# Reading an antibody interface with a MoaD/ThiS family protein

The starting design was an antibody Fv that sat with loops from both VH and VL against a patch of helices and loops on its target, a MoaD/ThiS family protein from Chloroflexota. Every structure and binding outcome here was predicted by computer, and none was measured.

Target sequence: MSATIRPFGMLREYLRGEKEARVEGGQTVRQALASLGIPPEVVALVLVNDQPQEKDYVLQEGDVVKILAVIGGG

Starting design: VH: QVQLVQSGAEVKKPGASVKVSCKASGYTLTGPWTEWVRQAPRQGLEWMGEINTYNGEIRLNQKFKDRVTMTRDTSTSTVYMELSSLRSEDTAVYYCARKDPPEAREYWGQGTLVTVSS VL: DIVMTQTPLSLSVTPGQPASISCRSSQSLLDDDGMSLLYWYLHKPGQPPQLLIYEVSNRASGVPDRFSGSGSGTDFTLKISRVEAEDVGVYYCMQGRDDSATFGGGTKVEIK

Numbering runs sequentially along each chain, and binder residues carry a VH or VL label.

VH Trp33 and Glu50 met target Arg16, while VH Pro101 lay against target Glu13 and Tyr14. Alongside, VL Tyr39 hydrogen-bonded to target Glu13, and VL Asp31, Asp32 and Asp33 faced target Arg12 and Lys19. Each round mutated the best design so far and was judged against it.

## Round 1: VL p.Asp33Arg and VL p.Met35Asp

Swapping in VL p.Asp33Arg and p.Met35Asp left a weaker predicted binder. VL Asp33 had formed a salt bridge with target Arg12, and VL Met35 had rested against it. The variant could not be placed reliably, so repulsion between the arginines was only a possible cause. The starting design stayed.

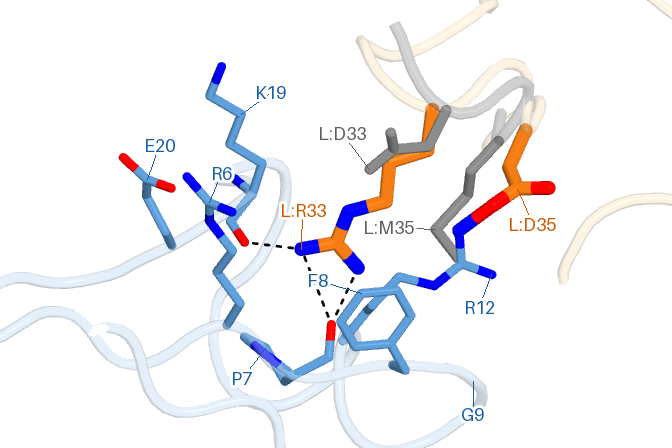
VL p.Asp33Arg and p.Met35Asp near target Arg6, Arg12 and Lys19, with old side chains gray, new ones orange and target residues blue. Dashes in these pictures mark polar contacts in a single prediction; some don't hold up in repeat predictions, and the text doesn't count them.

## Round 2: VL p.Leu37Gln and VL p.Tyr39Arg

Together, VL p.Leu37Gln and p.Tyr39Arg were unfavorable for predicted binding and were dropped. VL Leu37 had touched target Arg16 and Gly17, and VL Tyr39 had offered target Glu13 both packing and a hydrogen bond. No dependable pose emerged, but flexible polar side chains may have replaced that packing poorly.

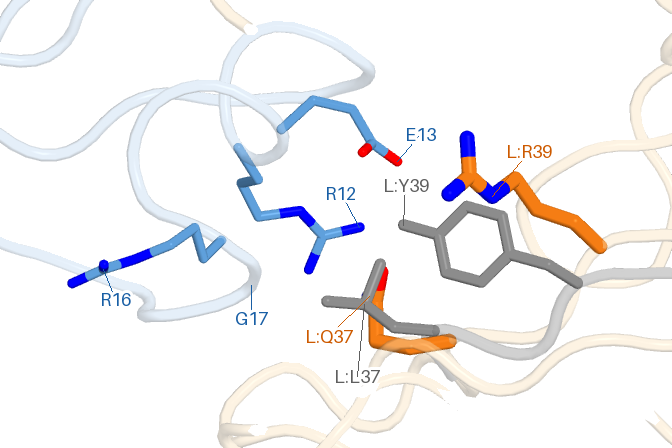
VL p.Leu37Gln and p.Tyr39Arg beside target Arg12, Glu13, Arg16 and Gly17.

## Round 3: VL p.Leu37Phe

VL p.Leu37Phe was likely a wash for modelled binding. The ring kept contact with target Gly17 and reached Arg12 and Glu13 in place of Arg16, apparently an even trade. The starting design remained the best so far.

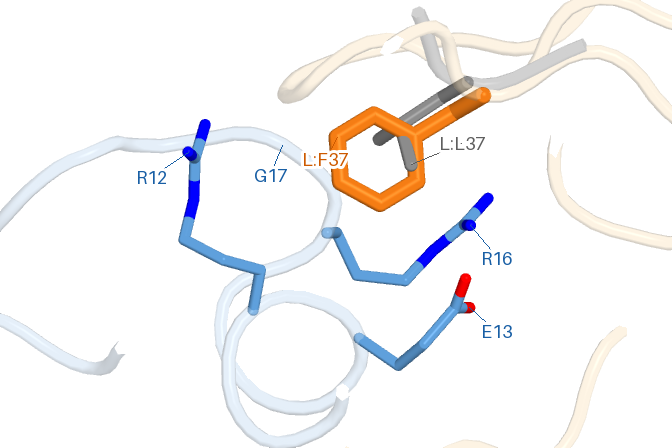
VL p.Leu37Phe among target Arg12, Glu13, Arg16 and Gly17.

## Round 4: VH p.Trp33Asp and VL p.Met35Glu

VH p.Trp33Asp with VL p.Met35Glu was expected to weaken the complex greatly, and neither was kept. The tryptophan had hydrogen-bonded to the backbone of target Tyr14 and lain against Arg16, while the methionine had met target Arg12. No trustworthy pose resulted. Acids near arginines might sound attractive, but charge perhaps could not replace the lost packing.

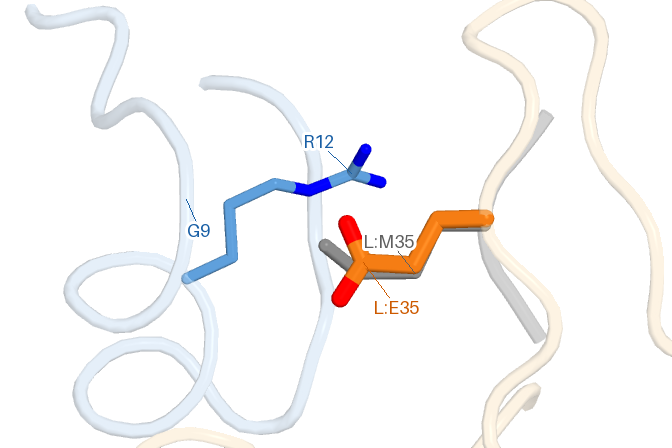
VL p.Met35Glu, overlaid on the earlier design's pose, near target Gly9 and Arg12.

## Round 5: VH p.Tyr54Val and VL p.Leu37Phe

With VH p.Tyr54Val and VL p.Leu37Phe, the predicted grip tightened. The smaller valine kept target Gly37 and exchanged Ala34 for Ser35, while the phenylalanine again met target Arg12, Glu13 and Gly17. VH Leu29 gained target Pro39, and VH Pro32 left target Tyr14. Since phenylalanine alone had been neutral, valine probably mattered, by itself or in partnership. Both were carried forward.

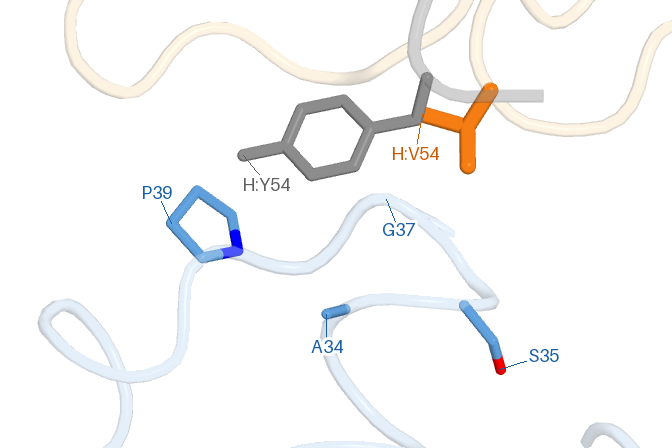
VH p.Tyr54Val beside target Ala34, Ser35, Gly37 and Pro39.

## Round 6: VH p.Pro32Met and VH p.Pro102Leu

Introducing VH p.Pro32Met and p.Pro102Leu gave a far weaker predicted binder, which was discarded. VH Pro32 had rested on target Gly37, and VH Pro102 on target Met10, Tyr14 and Val42. The new pose was uncertain. Proline restricts the backbone, so these replacements may have disturbed loop shape despite being hydrophobic.

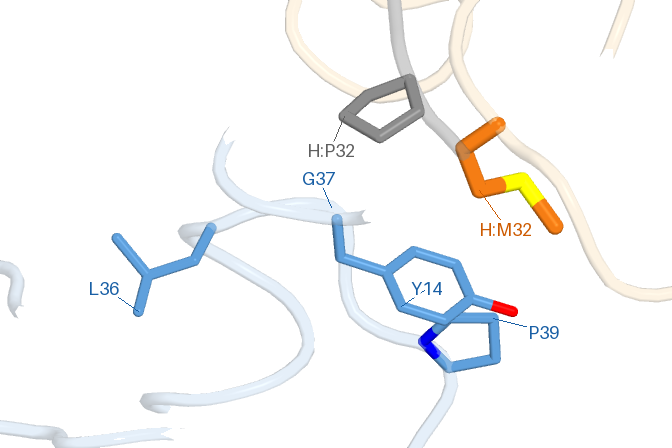
VH p.Pro32Met near target Tyr14, Leu36, Gly37 and Pro39.

## Round 7: VH p.Pro101Lys and VL p.Asp33Glu

VH p.Pro101Lys plus VL p.Asp33Glu was strongly unfavorable for computed binding and went no further. The proline had contacted target Glu13 and Tyr14, and the aspartate had paired with target Arg12. Lysine may have brought charge into a packing site, or glutamate may have overreached. No reliable placement was available to show either.

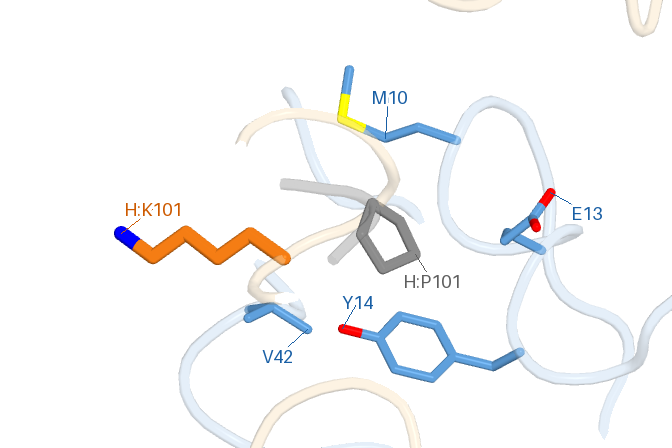
VH p.Pro101Lys near target Met10, Glu13, Tyr14 and Val42.

## Round 8: VL p.Gly96Arg and VL p.Asp99Gly

VL p.Gly96Arg with p.Asp99Gly was predicted to be a large improvement, and became the best design so far. VL Gly96 had only grazed target Arg16, whereas arginine lay against it despite their shared charge. Replacing VL Asp99 removed an acid near target Glu18, to which the glycine's backbone now hydrogen-bonded.

VH Asn52 and Arg59 gained hydrogen bonds to the target backbone at Leu36 and Leu15, respectively, and VH Lys99 formed a salt bridge with target Glu13, though VH Leu29 lost target Glu41. The whole Fv seemed to have settled differently, and neither mutation could take sole credit.

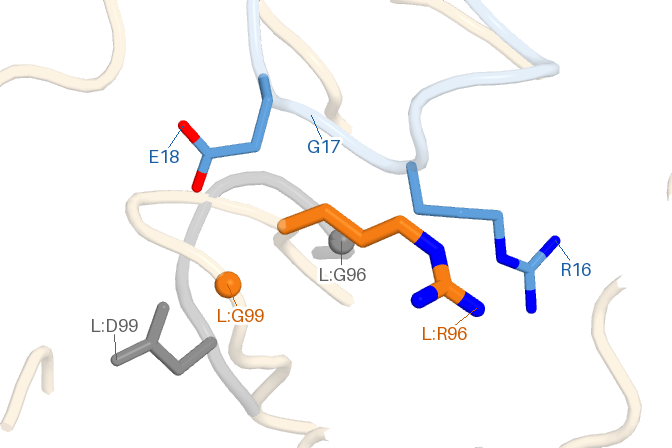
VL p.Gly96Arg and p.Asp99Gly beside target Arg16, Gly17 and Glu18.

## Round 9: VL p.Asp33Ile

VL p.Asp33Ile was expected to weaken the complex. By now the aspartate formed a salt bridge with target Arg6, whereas isoleucine leaned on target Phe8 and Arg12. Nonpolar contact apparently did not repay the lost charge pairing on this basic patch, and aspartate stayed.

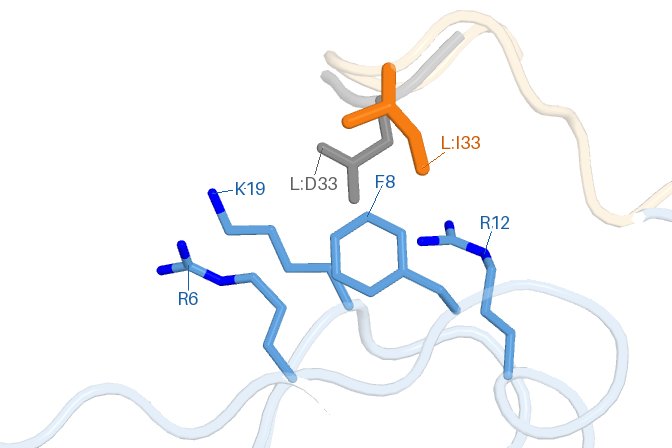
VL p.Asp33Ile among target Arg6, Phe8, Arg12 and Lys19.

## Round 10: VL p.Tyr39Phe and VL p.Gly99Ala

With VL p.Tyr39Phe and p.Gly99Ala, the modelled grip loosened. Lacking the hydroxyl, phenylalanine lost the hydrogen bond to target Glu13 and scarcely reached it. Alanine touched target Glu18 without glycine's backbone hydrogen bond, and VH Pro102 left target Tyr14. Either lost bond could have mattered, and the pair was dropped.

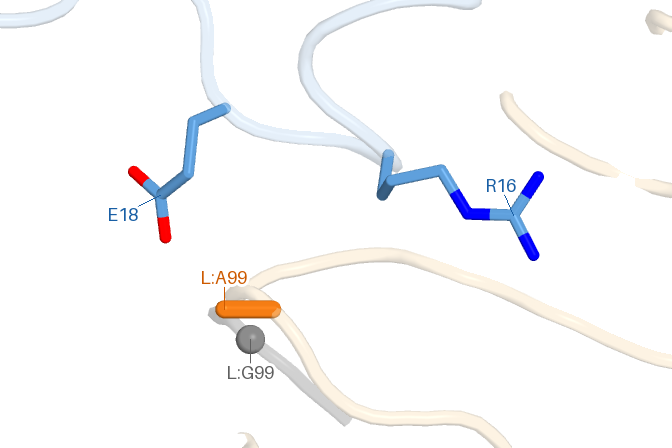
VL p.Gly99Ala near target Arg16 and Glu18.

## Round 11: VH p.Asn55Val and VL p.Gly99Tyr

Swapping in VH p.Asn55Val and VL p.Gly99Tyr left a much weaker predicted binder, which was set aside. Valine, like asparagine, only brushed target Ser35, while the backbone hydrogen bond at VL 99 moved from target Glu18 to Arg16.

VH Arg59 left target Leu15 for the Arg16 backbone and a salt bridge with Glu18, coming close to Arg16's positive charge. VH Glu35 lost its salt bridge to target Arg16, and VH Asn52 its bond to target Leu36. Tyrosine's bulk may have forced this rearrangement, though it was not tested alone.

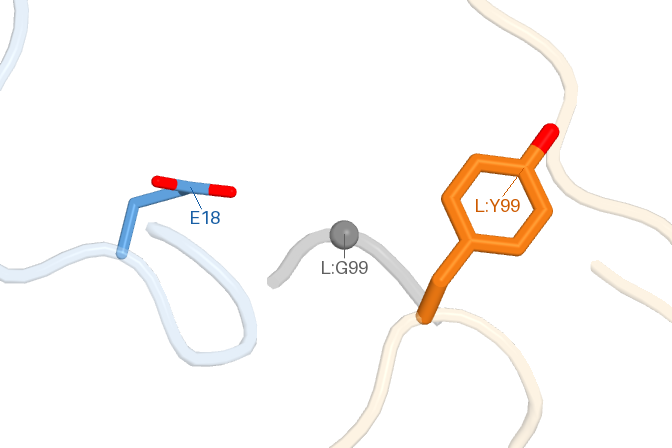
VL p.Gly99Tyr beside target Glu18.

## Round 12: VH p.Asp100Asn and VL p.Phe37Leu

VH p.Asp100Asn with VL p.Phe37Leu was highly unfavorable for predicted binding and was not retained. Leucine kept target Gly17 but lost Arg12. VL Gly99 lost its bond to target Glu18, while VH Leu29 regained target Glu41. Neither residue at VH 100 contacted the target steadily, yet removing its charge could have affected the loop, so the cause remained open.

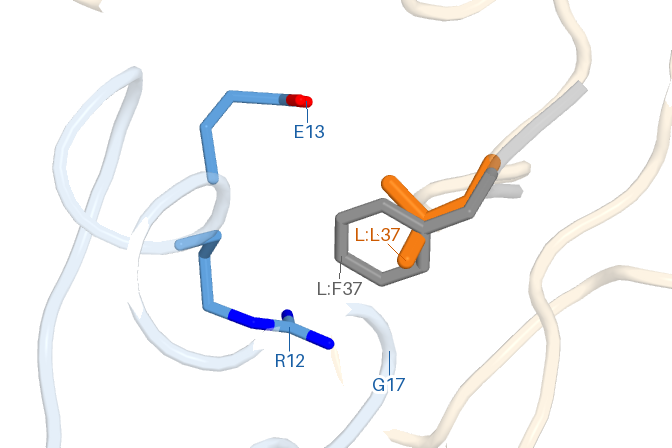
VL p.Phe37Leu near target Arg12, Glu13 and Gly17.

## Round 13: VH p.Asn55Arg

VH p.Asn55Arg was likely a setback for modelled binding. Asparagine had skimmed target Ser35 and Leu36; arginine lay against Leu36 and hydrogen-bonded to the backbone of target Arg22. However, VH Asn52 lost its bond to target Leu36, suggesting that the longer reach came at a neighbor's expense. Asparagine stayed.

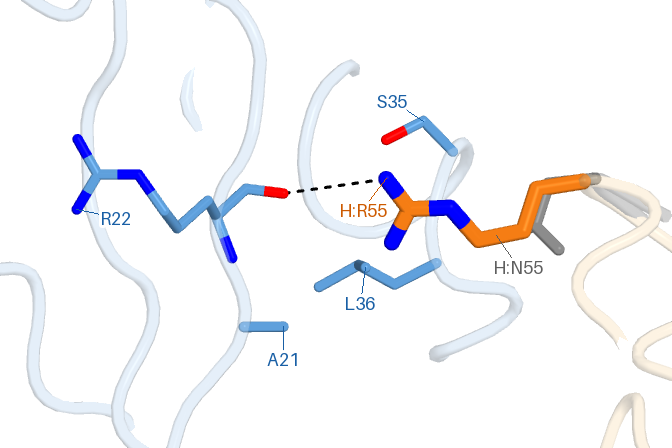
VH p.Asn55Arg among target Ala21, Arg22, Ser35 and Leu36.

## Round 14: VH p.Pro101Val

VH p.Pro101Val was expected to strengthen the complex and was carried forward. Valine covered target Glu13 and Tyr14, as proline had. VH Asn55 gained a hydrogen bond to the backbone of target Ser35, while VH Pro102 left target Tyr14. The local contacts did not explain the gain; perhaps a freer backbone with a compact side chain eased the fit.

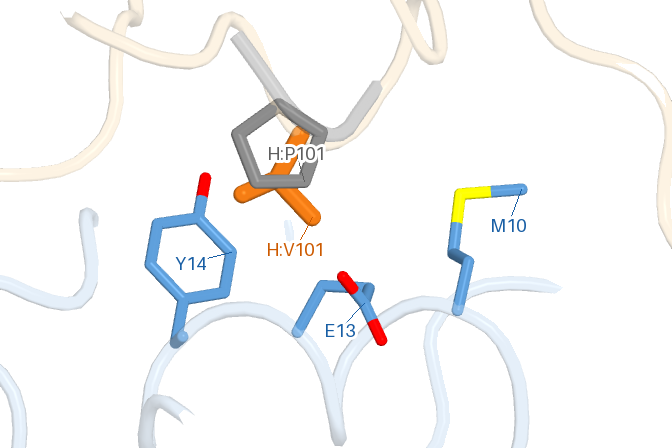
VH p.Pro101Val beside target Met10, Glu13 and Tyr14.

## Round 15: VH p.Glu50Asp

The computed grip of the VH p.Glu50Asp variant loosened, so glutamate remained. Aspartate preserved the salt bridge with target Arg16 but no longer packed against it. VL Gly99 also lost its bond to target Glu18, although VL Asp98 moved clear of that acid and VH Val101 reached target Met10. Length seemed to matter as well as charge.

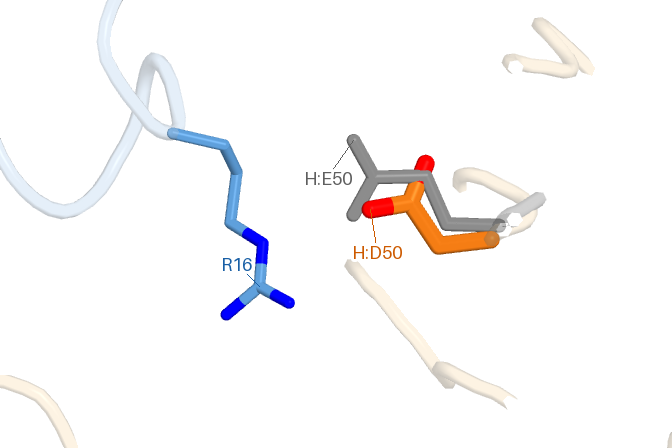
VH p.Glu50Asp beside target Arg16.

## Round 16: VH p.Val101His and VL p.Arg97Tyr

Introducing VH p.Val101His and VL p.Arg97Tyr gave a far weaker predicted binder, and both were dropped. Histidine still met target Glu13 and Tyr14, while tyrosine lost arginine's faint contact with target Gly17 and Glu18. VL Met35 and Phe37 gained target Gly9 and Glu13, respectively, and VH Leu29 lost target Pro39. These modest shifts did not explain so large a decline.

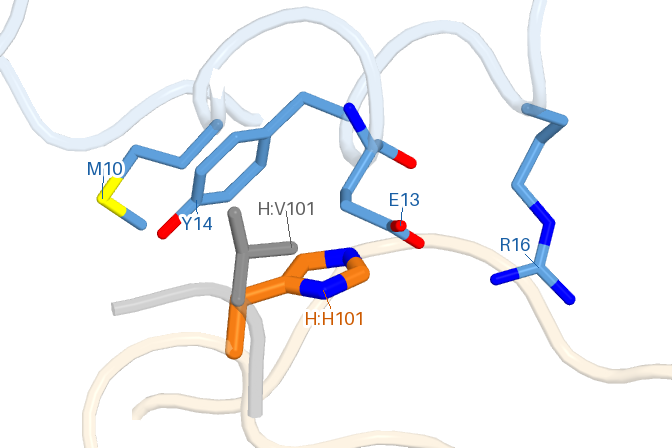
VH p.Val101His near target Met10, Glu13, Tyr14 and Arg16.

## Round 17: VH p.Pro32Val

VH p.Pro32Val was strongly unfavorable for predicted binding. In the best design so far, this proline touched target Tyr14 and Gly37. Valine kept only Gly37, and VH Leu29 lost target Pro39. The ring probably both supplied contact and shaped its loop, and it was retained.

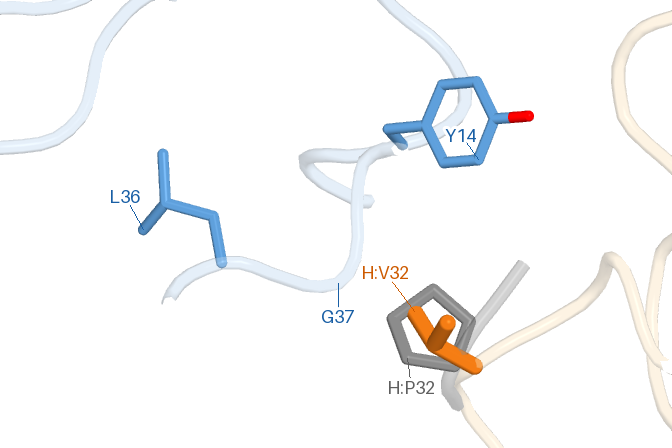
VH p.Pro32Val beside target Tyr14, Leu36 and Gly37.

## Round 18: VH p.Arg59His and VH p.Val101Trp

VH p.Arg59His with p.Val101Trp was a predicted setback and was not adopted. Histidine exchanged a hydrogen bond to the backbone of target Leu15 for contact with Arg16. Tryptophan kept valine's partners, added target Met10 and made a backbone hydrogen bond to Tyr14.

Despite further packing elsewhere, VH Lys99 lost its salt bridge with target Glu13 and approached the positive Arg16, and VL Asp33 lost target Arg6. The added surface apparently did not offset the lost polar pairings.

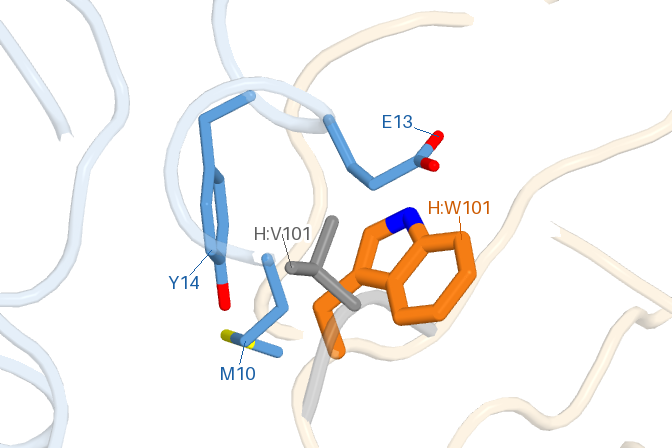
VH p.Val101Trp near target Met10, Glu13 and Tyr14.

## What this target wants from a binder

The best design overall came from round 14 and was predicted to bind far better than the start, in a confidently modelled pose. It combined VH p.Tyr54Val and p.Pro101Val with VL p.Leu37Phe, p.Gly96Arg and p.Asp99Gly.

Final design: VH: QVQLVQSGAEVKKPGASVKVSCKASGYTLTGPWTEWVRQAPRQGLEWMGEINTVNGEIRLNQKFKDRVTMTRDTSTSTVYMELSSLRSEDTAVYYCARKDVPEAREYWGQGTLVTVSS VL: DIVMTQTPLSLSVTPGQPASISCRSSQSLLDDDGMSFLYWYLHKPGQPPQLLIYEVSNRASGVPDRFSGSGSGTDFTLKISRVEAEDVGVYYCMQRRDGSATFGGGTKVEIK

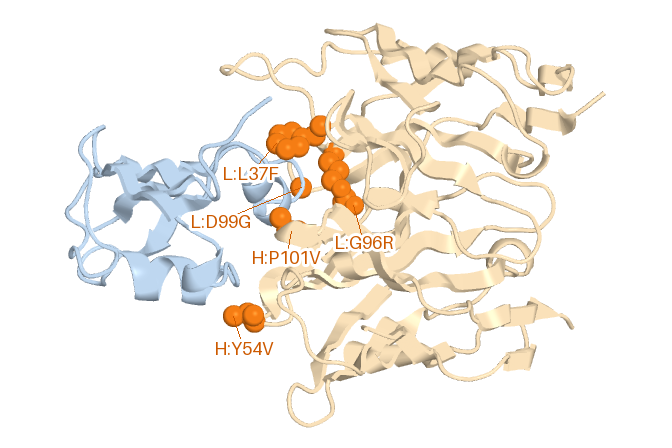
The final complex, with the target pale blue, the binder pale orange and side chains that differ from the start as orange spheres.

The predictions favored a binder built around target Glu13, Tyr14 and Arg16. Target Arg16 took packing from VH Trp33 and VL Arg96, and salt bridges from VH Glu35 and Glu50, with glutamate preferred to aspartate at VH 50. Target Glu13 paired with VH Lys99 and hydrogen-bonded to VL Tyr39. Against target Tyr14, the preference was proline at VH 32 but compact valine at VH 101.

Around that center, the models favored an acidic VL loop, including Asp33, facing target Arg6, Arg12 and Lys19, and hydrogen bonds from VH Asn52, Asn55 and Arg59 to the target backbone. Small VH Val54, aromatic VL Phe37, VL Arg96 and VL Gly99 beside target Glu18 were supported only in combinations.

The predictions argued against removing the acid at VL 33, shortening VH Glu50, putting arginine at VH 55 or replacing VH Pro32. Less certainly, since those mutations came in pairs, they disfavored charged or bulky residues at VH 101 and side chains at VL 99. Extra contact generally did not pay when it displaced existing hydrogen bonds and salt bridges.